# Editing a minibinder against a Kaistella DUF2059 protein

The starting design was an 88-residue minibinder that laid three helices against its target, a DUF2059 domain-containing protein from Kaistella.

Target sequence: MKTALFLLFIAFSNFFSAQISGKDTFEKIKSEAAKYVIDTTAVPEDRLTQEIRKLRAAKGGFNINEVLLFKIGEDKAKGEITAAEAEKAEQYITSGDGKRSLDNAVIWIYRKHFTLSEIKKITRFYQSSAGQKMAENFSVIILESTVAAEKIMGKLKKGK

Starting binder sequence: ENEYMDKLRKRLDSIRRALEDPGVSPSERRKAYKAGSDLLETVLVLVQIAMASSSSSSFSEESKASLKELLEDAFRLLIKFADKIRKE

Backbone model:
Amino acid sequence: MKTALFLLFIAFSNFFSAQISGKDTFEKIKSEAAKYVIDTTAVPEDRLTQEIRKLRAAKGGFNINEVLLFKIGEDKAKGEITAAEAEKAEQYITSGDGKRSLDNAVIWIYRKHFTLSEIKKITRFYQSSAGQKMAENFSVIILESTVAAEKIMGKLKKGK
Amino acid sequence: ENEYMDKLRKRLDSIRRALEDPGVSPSERRKAYKAGSDLLETVLVLVQIAMASSSSSSFSEESKASLKELLEDAFRLLIKFADKIRKE
Repeated sequence: MKTALFLLFIAFSNFFSAQISGKDTFEKIKSEAAKYVIDTTAVPEDRLTQEIRKLRAAKGGFNINEVLLFKIGEDKAKGEITAAEAEKAEQYITSGDGKRSLDNAVIWIYRKHFTLSEIKKITRFYQSSAGQKMAENFSVIILESTVAAEKIMGKLKKGK
Repeated sequence: ENEYMDKLRKRLDSIRRALEDPGVSPSERRKAYKAGSDLLETVLVLVQIAMASSSSSSFSEESKASLKELLEDAFRLLIKFADKIRKE
């Protein structure tokens, strides 16, 4: 059961990852990314920026800083960077210029994809009771859907 | 060996204690459930990164195994309390 759940999750993750990952796909993404400049400069302190911050606070979700910190920890544990280099990287992304640059970059990305009107609608959704339920249950719904898919494939094998 | 693996595990343990404490208010239990959902989402991203690596620079096998266990434990915890949160 534990192994089957993990393997089914891997199958779904690989399905979504197959569009953008794998060695050949990863090298292609790196090549395309070299053409793009991610803006990390100070954001305009306007209504749109303020509303994006409200949206992010209301929605929550995964913590990109924890993901980056985990990756730094992996590099350190494998000896690819020193403890001093890891500490410098950790301080960079959790405080000071690195943290500001990451926060700015995320806000610029939202500003590229959404208008003020759209952000206001999304913010109102996540502030509502239904929006909070969606935020609270998003990961569980994904994983329950994965389990359901495994059951359906099992029925197919048994002639159902 | 990855110190951040222990931090994620400790965060899950703190969330579990809050969910399992019969003395916490429904509001506090719901906040703990949300924190668990956010943690599960973070762990999902980490698993996807770990499984997408195709080179020798991927996550260690120890970290992949520990992330798998953490994912399973977090999911099981949330499922255990999903009905209680829904009814409250």

Binder helix 1 and the loop before helix 3 gathered around target F70. Helix 2 ran past the target's G61–N63 loop and its A135–L143 stretch, while helix 3 reached target V140, L143 and E144. All structures and binding effects described here were computed, with none measured.

## E1S+M5L

Binder E1, at the N-terminus, grazed target A77, and M5 in helix 1 rested on target F70. Predicted binding was essentially unchanged. S1 and L5 made the same contacts, suggesting that leucine could cover the aromatic ring about as well as methionine. The starting sequence remained the working design.

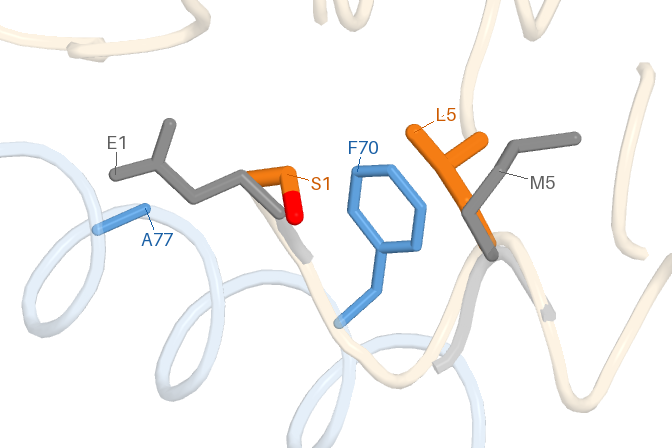
Binder edits E1S+M5L with target F70 and A77; old side chains are gray, new ones orange and target residues blue. In every panel, a dashed line is a polar contact in that particular model; the text counts only contacts that most of the models share.

## T42R

In helix 2, binder T42 lay against target F62 and hydrogen-bonded to the backbone of target N63. Computed binding went down, and the edit was dropped. R42 could not be placed reliably, so crowding of the target loop by its long, charged side chain was only a possible explanation.

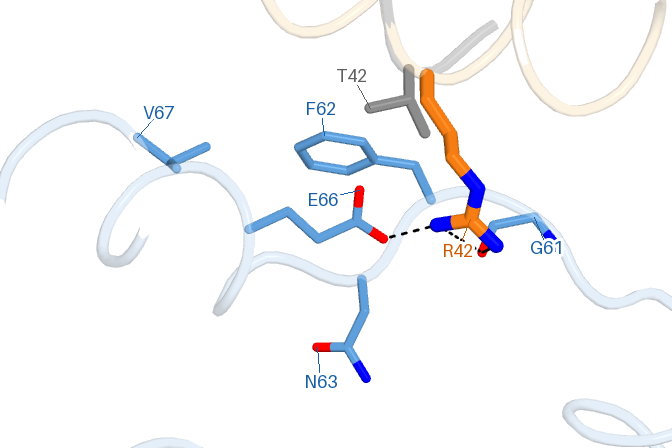
Binder edit T42R with target G61, F62, N63, E66 and V67.

## R11N+S56E

Binder R11 in helix 1 formed a salt bridge with target E66, while loop residue S56 brushed target K78. The pair made little difference to predicted binding and was not kept. N11 scarcely reached E66, and E56 found no lasting partner. Either the bridge was dispensable here or the second edit offset its loss.

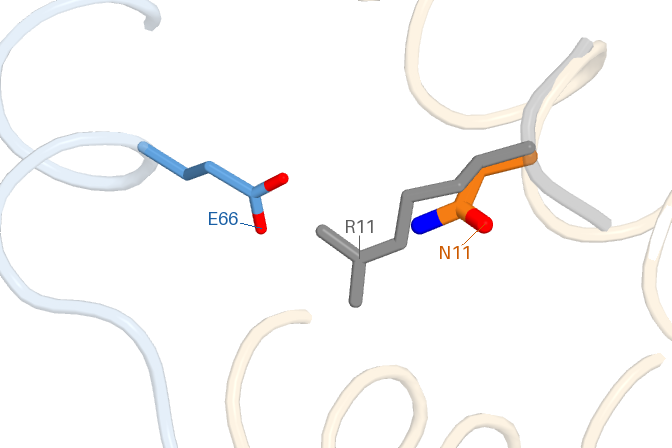
Binder edit R11N with target E66.

## L71Q

Binder L71 in helix 3 leaned on target F9. Glutamine was predicted to boost binding, and this mutant became the working design. Q71 lay against target L143 instead, and binder L44 also gained contact with L143. Glutamine may have suited a partly exposed site, offering methylene groups to the target leucine while its amide stayed solvated.

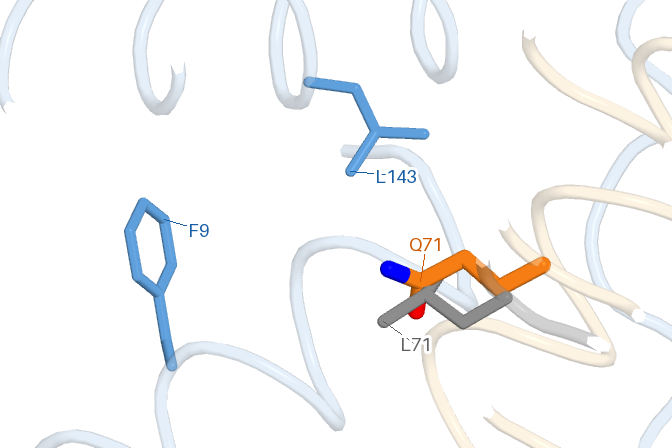
Binder edit L71Q with target F9 and L143.

## L8M+L46G

Binder L8 in helix 1 touched target F70, and L46 in helix 2 covered target V67 and F70. Predicted binding was weaker, so both leucines stayed. M8 still reached F70, but G46 lost it and hardly met V67, although binder A52 gained contact with target F26. Glycine was the likelier culprit, since it removes hydrophobic bulk and tends to loosen helices, but it was not tested alone.

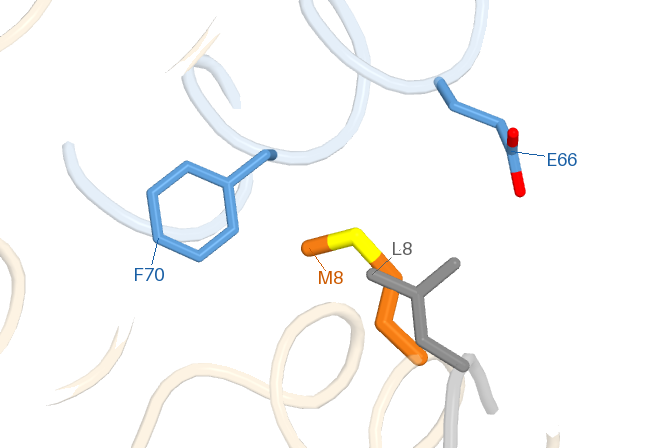
Binder edit L8M with target E66 and F70.

## E41A+T42I

Binder E41 in helix 2 contacted target G61, F62 and F138 and hydrogen-bonded to the F62 backbone. Its neighbor T42 bonded to the backbone of target N63. Computed binding held about level, leaving the working design as it was.

Both new side chains touched target F62. I42 also met target E66, and the A41 backbone hydrogen-bonded to target S139. These contacts, along with shifts around binder helix 1, may have compensated for the lost hydrogen bonds.

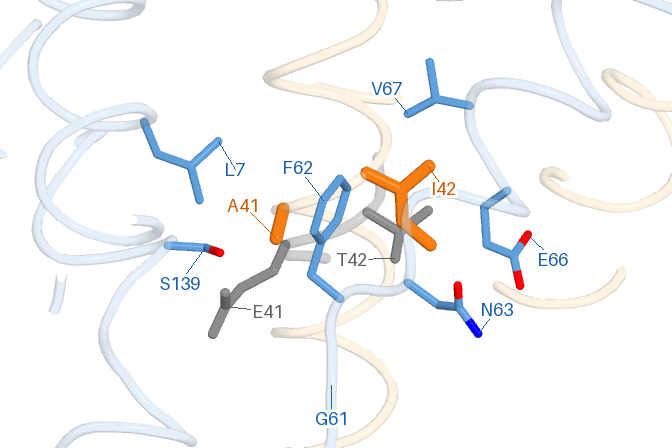
Binder edits E41A+T42I with target residues including G61, F62, N63, E66 and S139.

## L44I+S57W

Binder L44 in helix 2 sat against target S139 and L143, whereas loop residue S57 had no consistent partner. Computed binding went up, and both edits were carried forward.

I44 kept the same partners, while W57 spread across target V67, L68 and K71. Elsewhere, binder E3 left the like-charged target E90 for a salt bridge with target K76, and binder Y4 moved its hydrogen bond from target E90 to E66. Burial of the large indole ring was a plausible source of the gain, though the edits were not separated.

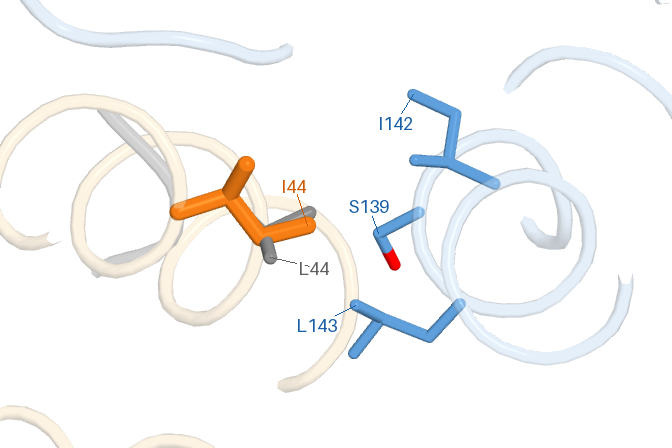
Binder edit L44I with target S139, I142 and L143.

## E3D+R11L

Both helix 1 residues made salt bridges, binder E3 with target K76 and binder R11 with target E66. The combination was predicted to diminish binding and was discarded. D3 preserved its bridge, but L11 made no stable contact. Losing a charge pair may have hurt, yet R11N+S56E had tolerated that loss, so an exposed leucine or the shorter aspartate could also have mattered.

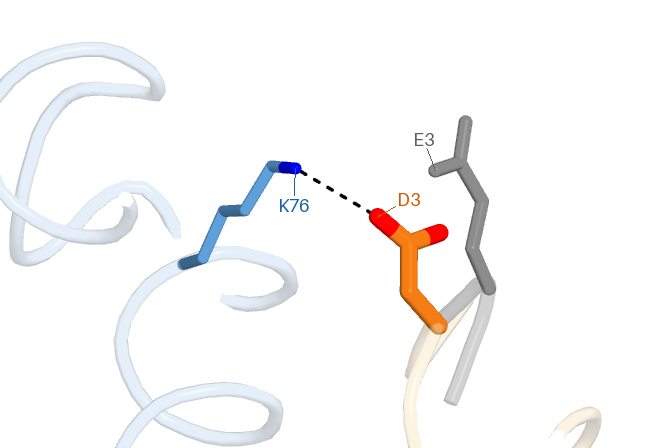
Binder edit E3D with target K76.

## S56E+A82R

Binder loop residue S56 now hydrogen-bonded through its backbone to target K71, and A82 in helix 3 had no regular contact. Predicted binding was stronger, and the working design took both edits. E56 retained the backbone bond, while R82 formed a salt bridge with target E144. Arginine's reach and positive charge probably helped, although a contribution from E56 could not be excluded.

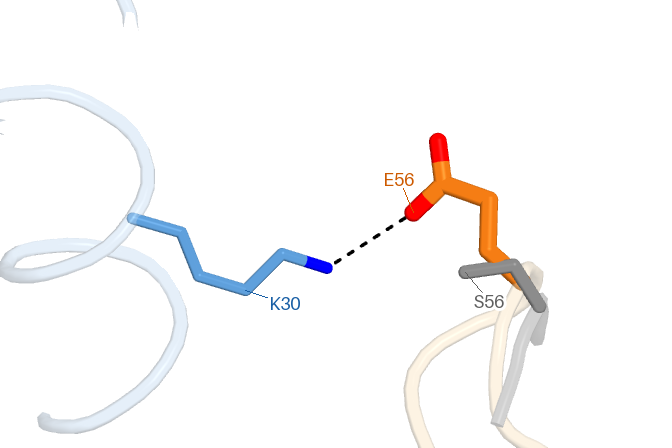
Binder edit S56E with target K30.

## Y4H+F75L

Binder Y4 in helix 1 lay against target E66, L69 and F70, hydrogen-bonding to E66. Binder F75 in helix 3 covered target V140, L143 and E144. Computed binding barely moved, and neither edit was adopted. H4 kept L69 and F70 and bonded to target E90, while L75 kept V140 and L143. Preserving these hydrophobic contacts was apparently enough.

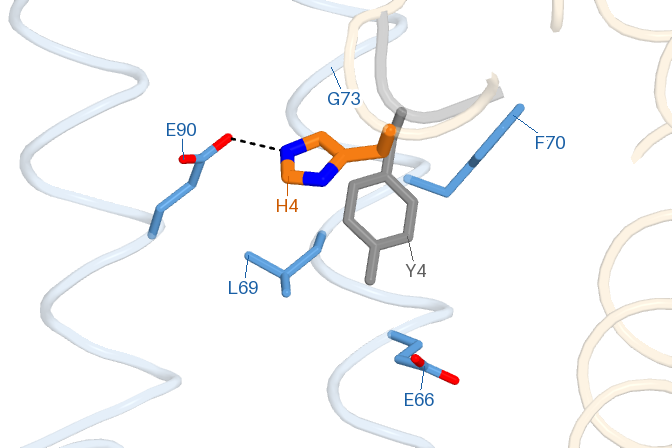
Binder edit Y4H with target E66, L69, F70, G73 and E90.

## S37H+F59Y

Binder S37 in helix 2 hydrogen-bonded to target S139 and the backbone of target E136. Binder loop residue F59 rested on target F70 and E74. This mutant had weaker predicted binding and was set aside.

H37 kept both hydrogen-bond partners and also touched target N137 and V140, while Y59 retained the old contacts. However, hydrogen bonds from binder Y33 to target N137 and from binder T42 to target N63 disappeared. The bulkier histidine may have displaced helix 2, though the tyrosine hydroxyl might also have carried a cost.

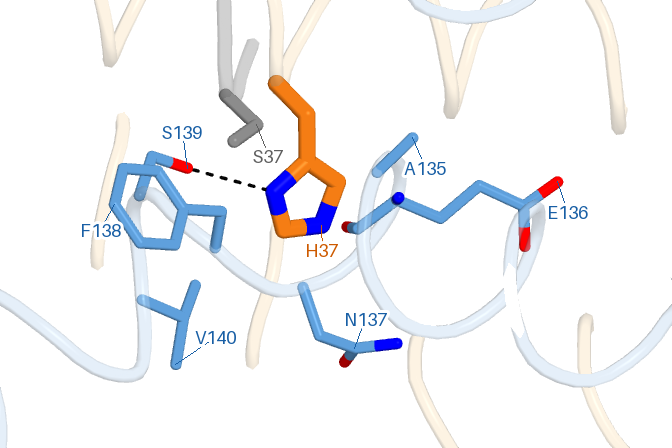
Binder edit S37H with target A135 through V140.

## R11Y+Q71L

Binder R11 in helix 1 paired with target E66, and Q71 in helix 3 touched target L143. Computed binding went down, so the working design stood. Y11 had no persistent partner. L71 still met L143, and binder V47 and M51 gained contact with target F9. Undoing the favorable L71Q edit and losing the salt bridge could each have contributed.

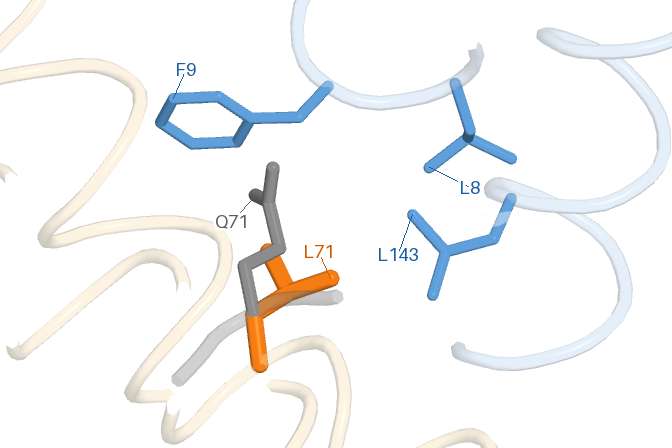
Binder edit Q71L with target L8, F9 and L143.

## S54D+L78A

Binder loop residue S54 hydrogen-bonded to target K30, and L78 in helix 3 sat on target V140. No clear change in binding was predicted, and the pair was left out. D54 made a salt bridge with K30, while A78 only skimmed V140 and binder I79 lost touch with it. An electrostatic gain may have balanced the poorer packing.

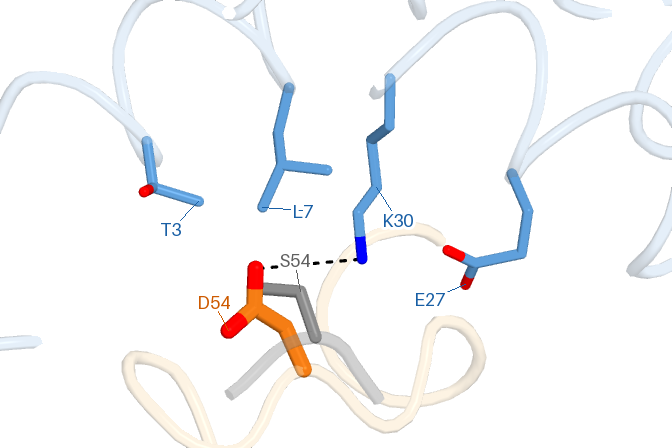
Binder edit S54D with target T3, L7, E27 and K30.

## Y4H

Binder Y4 in helix 1, still touching target E66, L69 and F70, was now changed alone. Predicted binding stayed about the same, and tyrosine was retained. H4 again kept L69 and F70 and exchanged the E66 hydrogen bond for one to target E90. Either polar ring seemed adequate here.

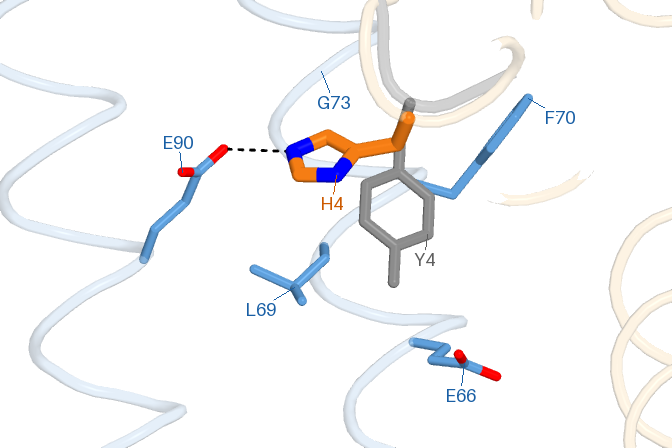
Binder edit Y4H with target E66, L69, F70, G73 and E90.

## E1S+I79K

The binder's terminal E1 brushed target A77, and I79 in helix 3 lay against target V140 and E144. Together the edits were predicted to boost binding, and both were kept.

S1 still grazed A77, K79 only lightly touched V140 and E144, and binder W57 gained contact with target L7. These contacts did not readily explain the result. Lysine might have complemented the acidic E144 at a distance, but no salt bridge appeared. The neutral E1S+M5L mutant pointed toward I79K without isolating it.

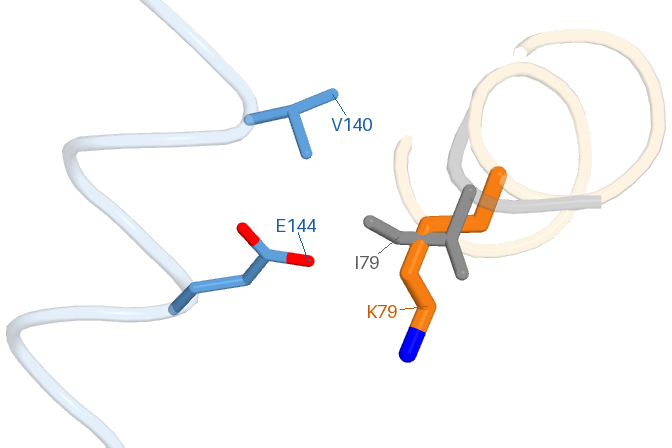
Binder edit I79K with target V140 and E144.

## E1S+L44I+S56E+S57W+L71Q+I79K+A82R

This last working design was the best overall, with far stronger predicted binding than the start and a confidently modelled interface. In that model, binder E56 also formed a salt bridge with target K30.

Final binder sequence: SNEYMDKLRKRLDSIRRALEDPGVSPSERRKAYKAGSDLLETVIVLVQIAMASSSEWSFSEESKASLKELQEDAFRLLKKFRDKIRKE

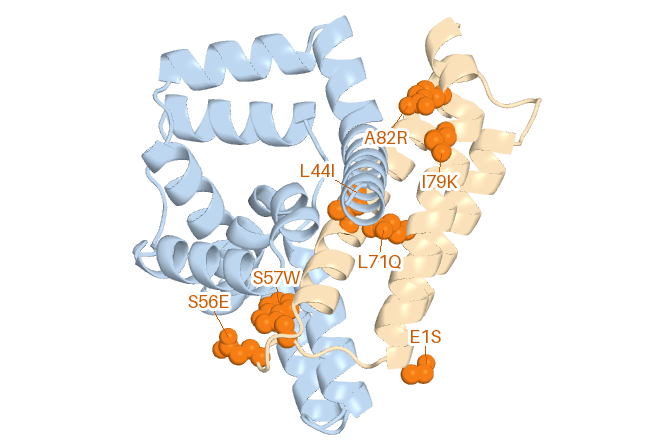
The whole final complex, with the target pale blue, the binder pale orange and side chains that differ from the start as orange spheres.

The predictions favored hydrophobic cover for target F70, supplied by binder Y4, M5, L8, L46, F59 and L67, with histidine tolerated at position 4 and leucine at 5. A second patch, target V140 and L143, was covered by binder L40, I44, F75 and L78, with glutamine preferred over leucine at 71. Along helix 2, polar binder residues S37, D38, E41 and T42 hydrogen-bonded to the target backbone, although alanine and isoleucine together could replace the last two.

Favored combinations also placed a large aromatic at binder position 57, an acid at 56 near target K30, and basic residues at 79 and 82 near target E144. The predictions argued against arginine at binder position 42 and, less certainly because the edits came in pairs, against glycine at 46, a bulky residue at 37 and hydrophobic replacements for R11.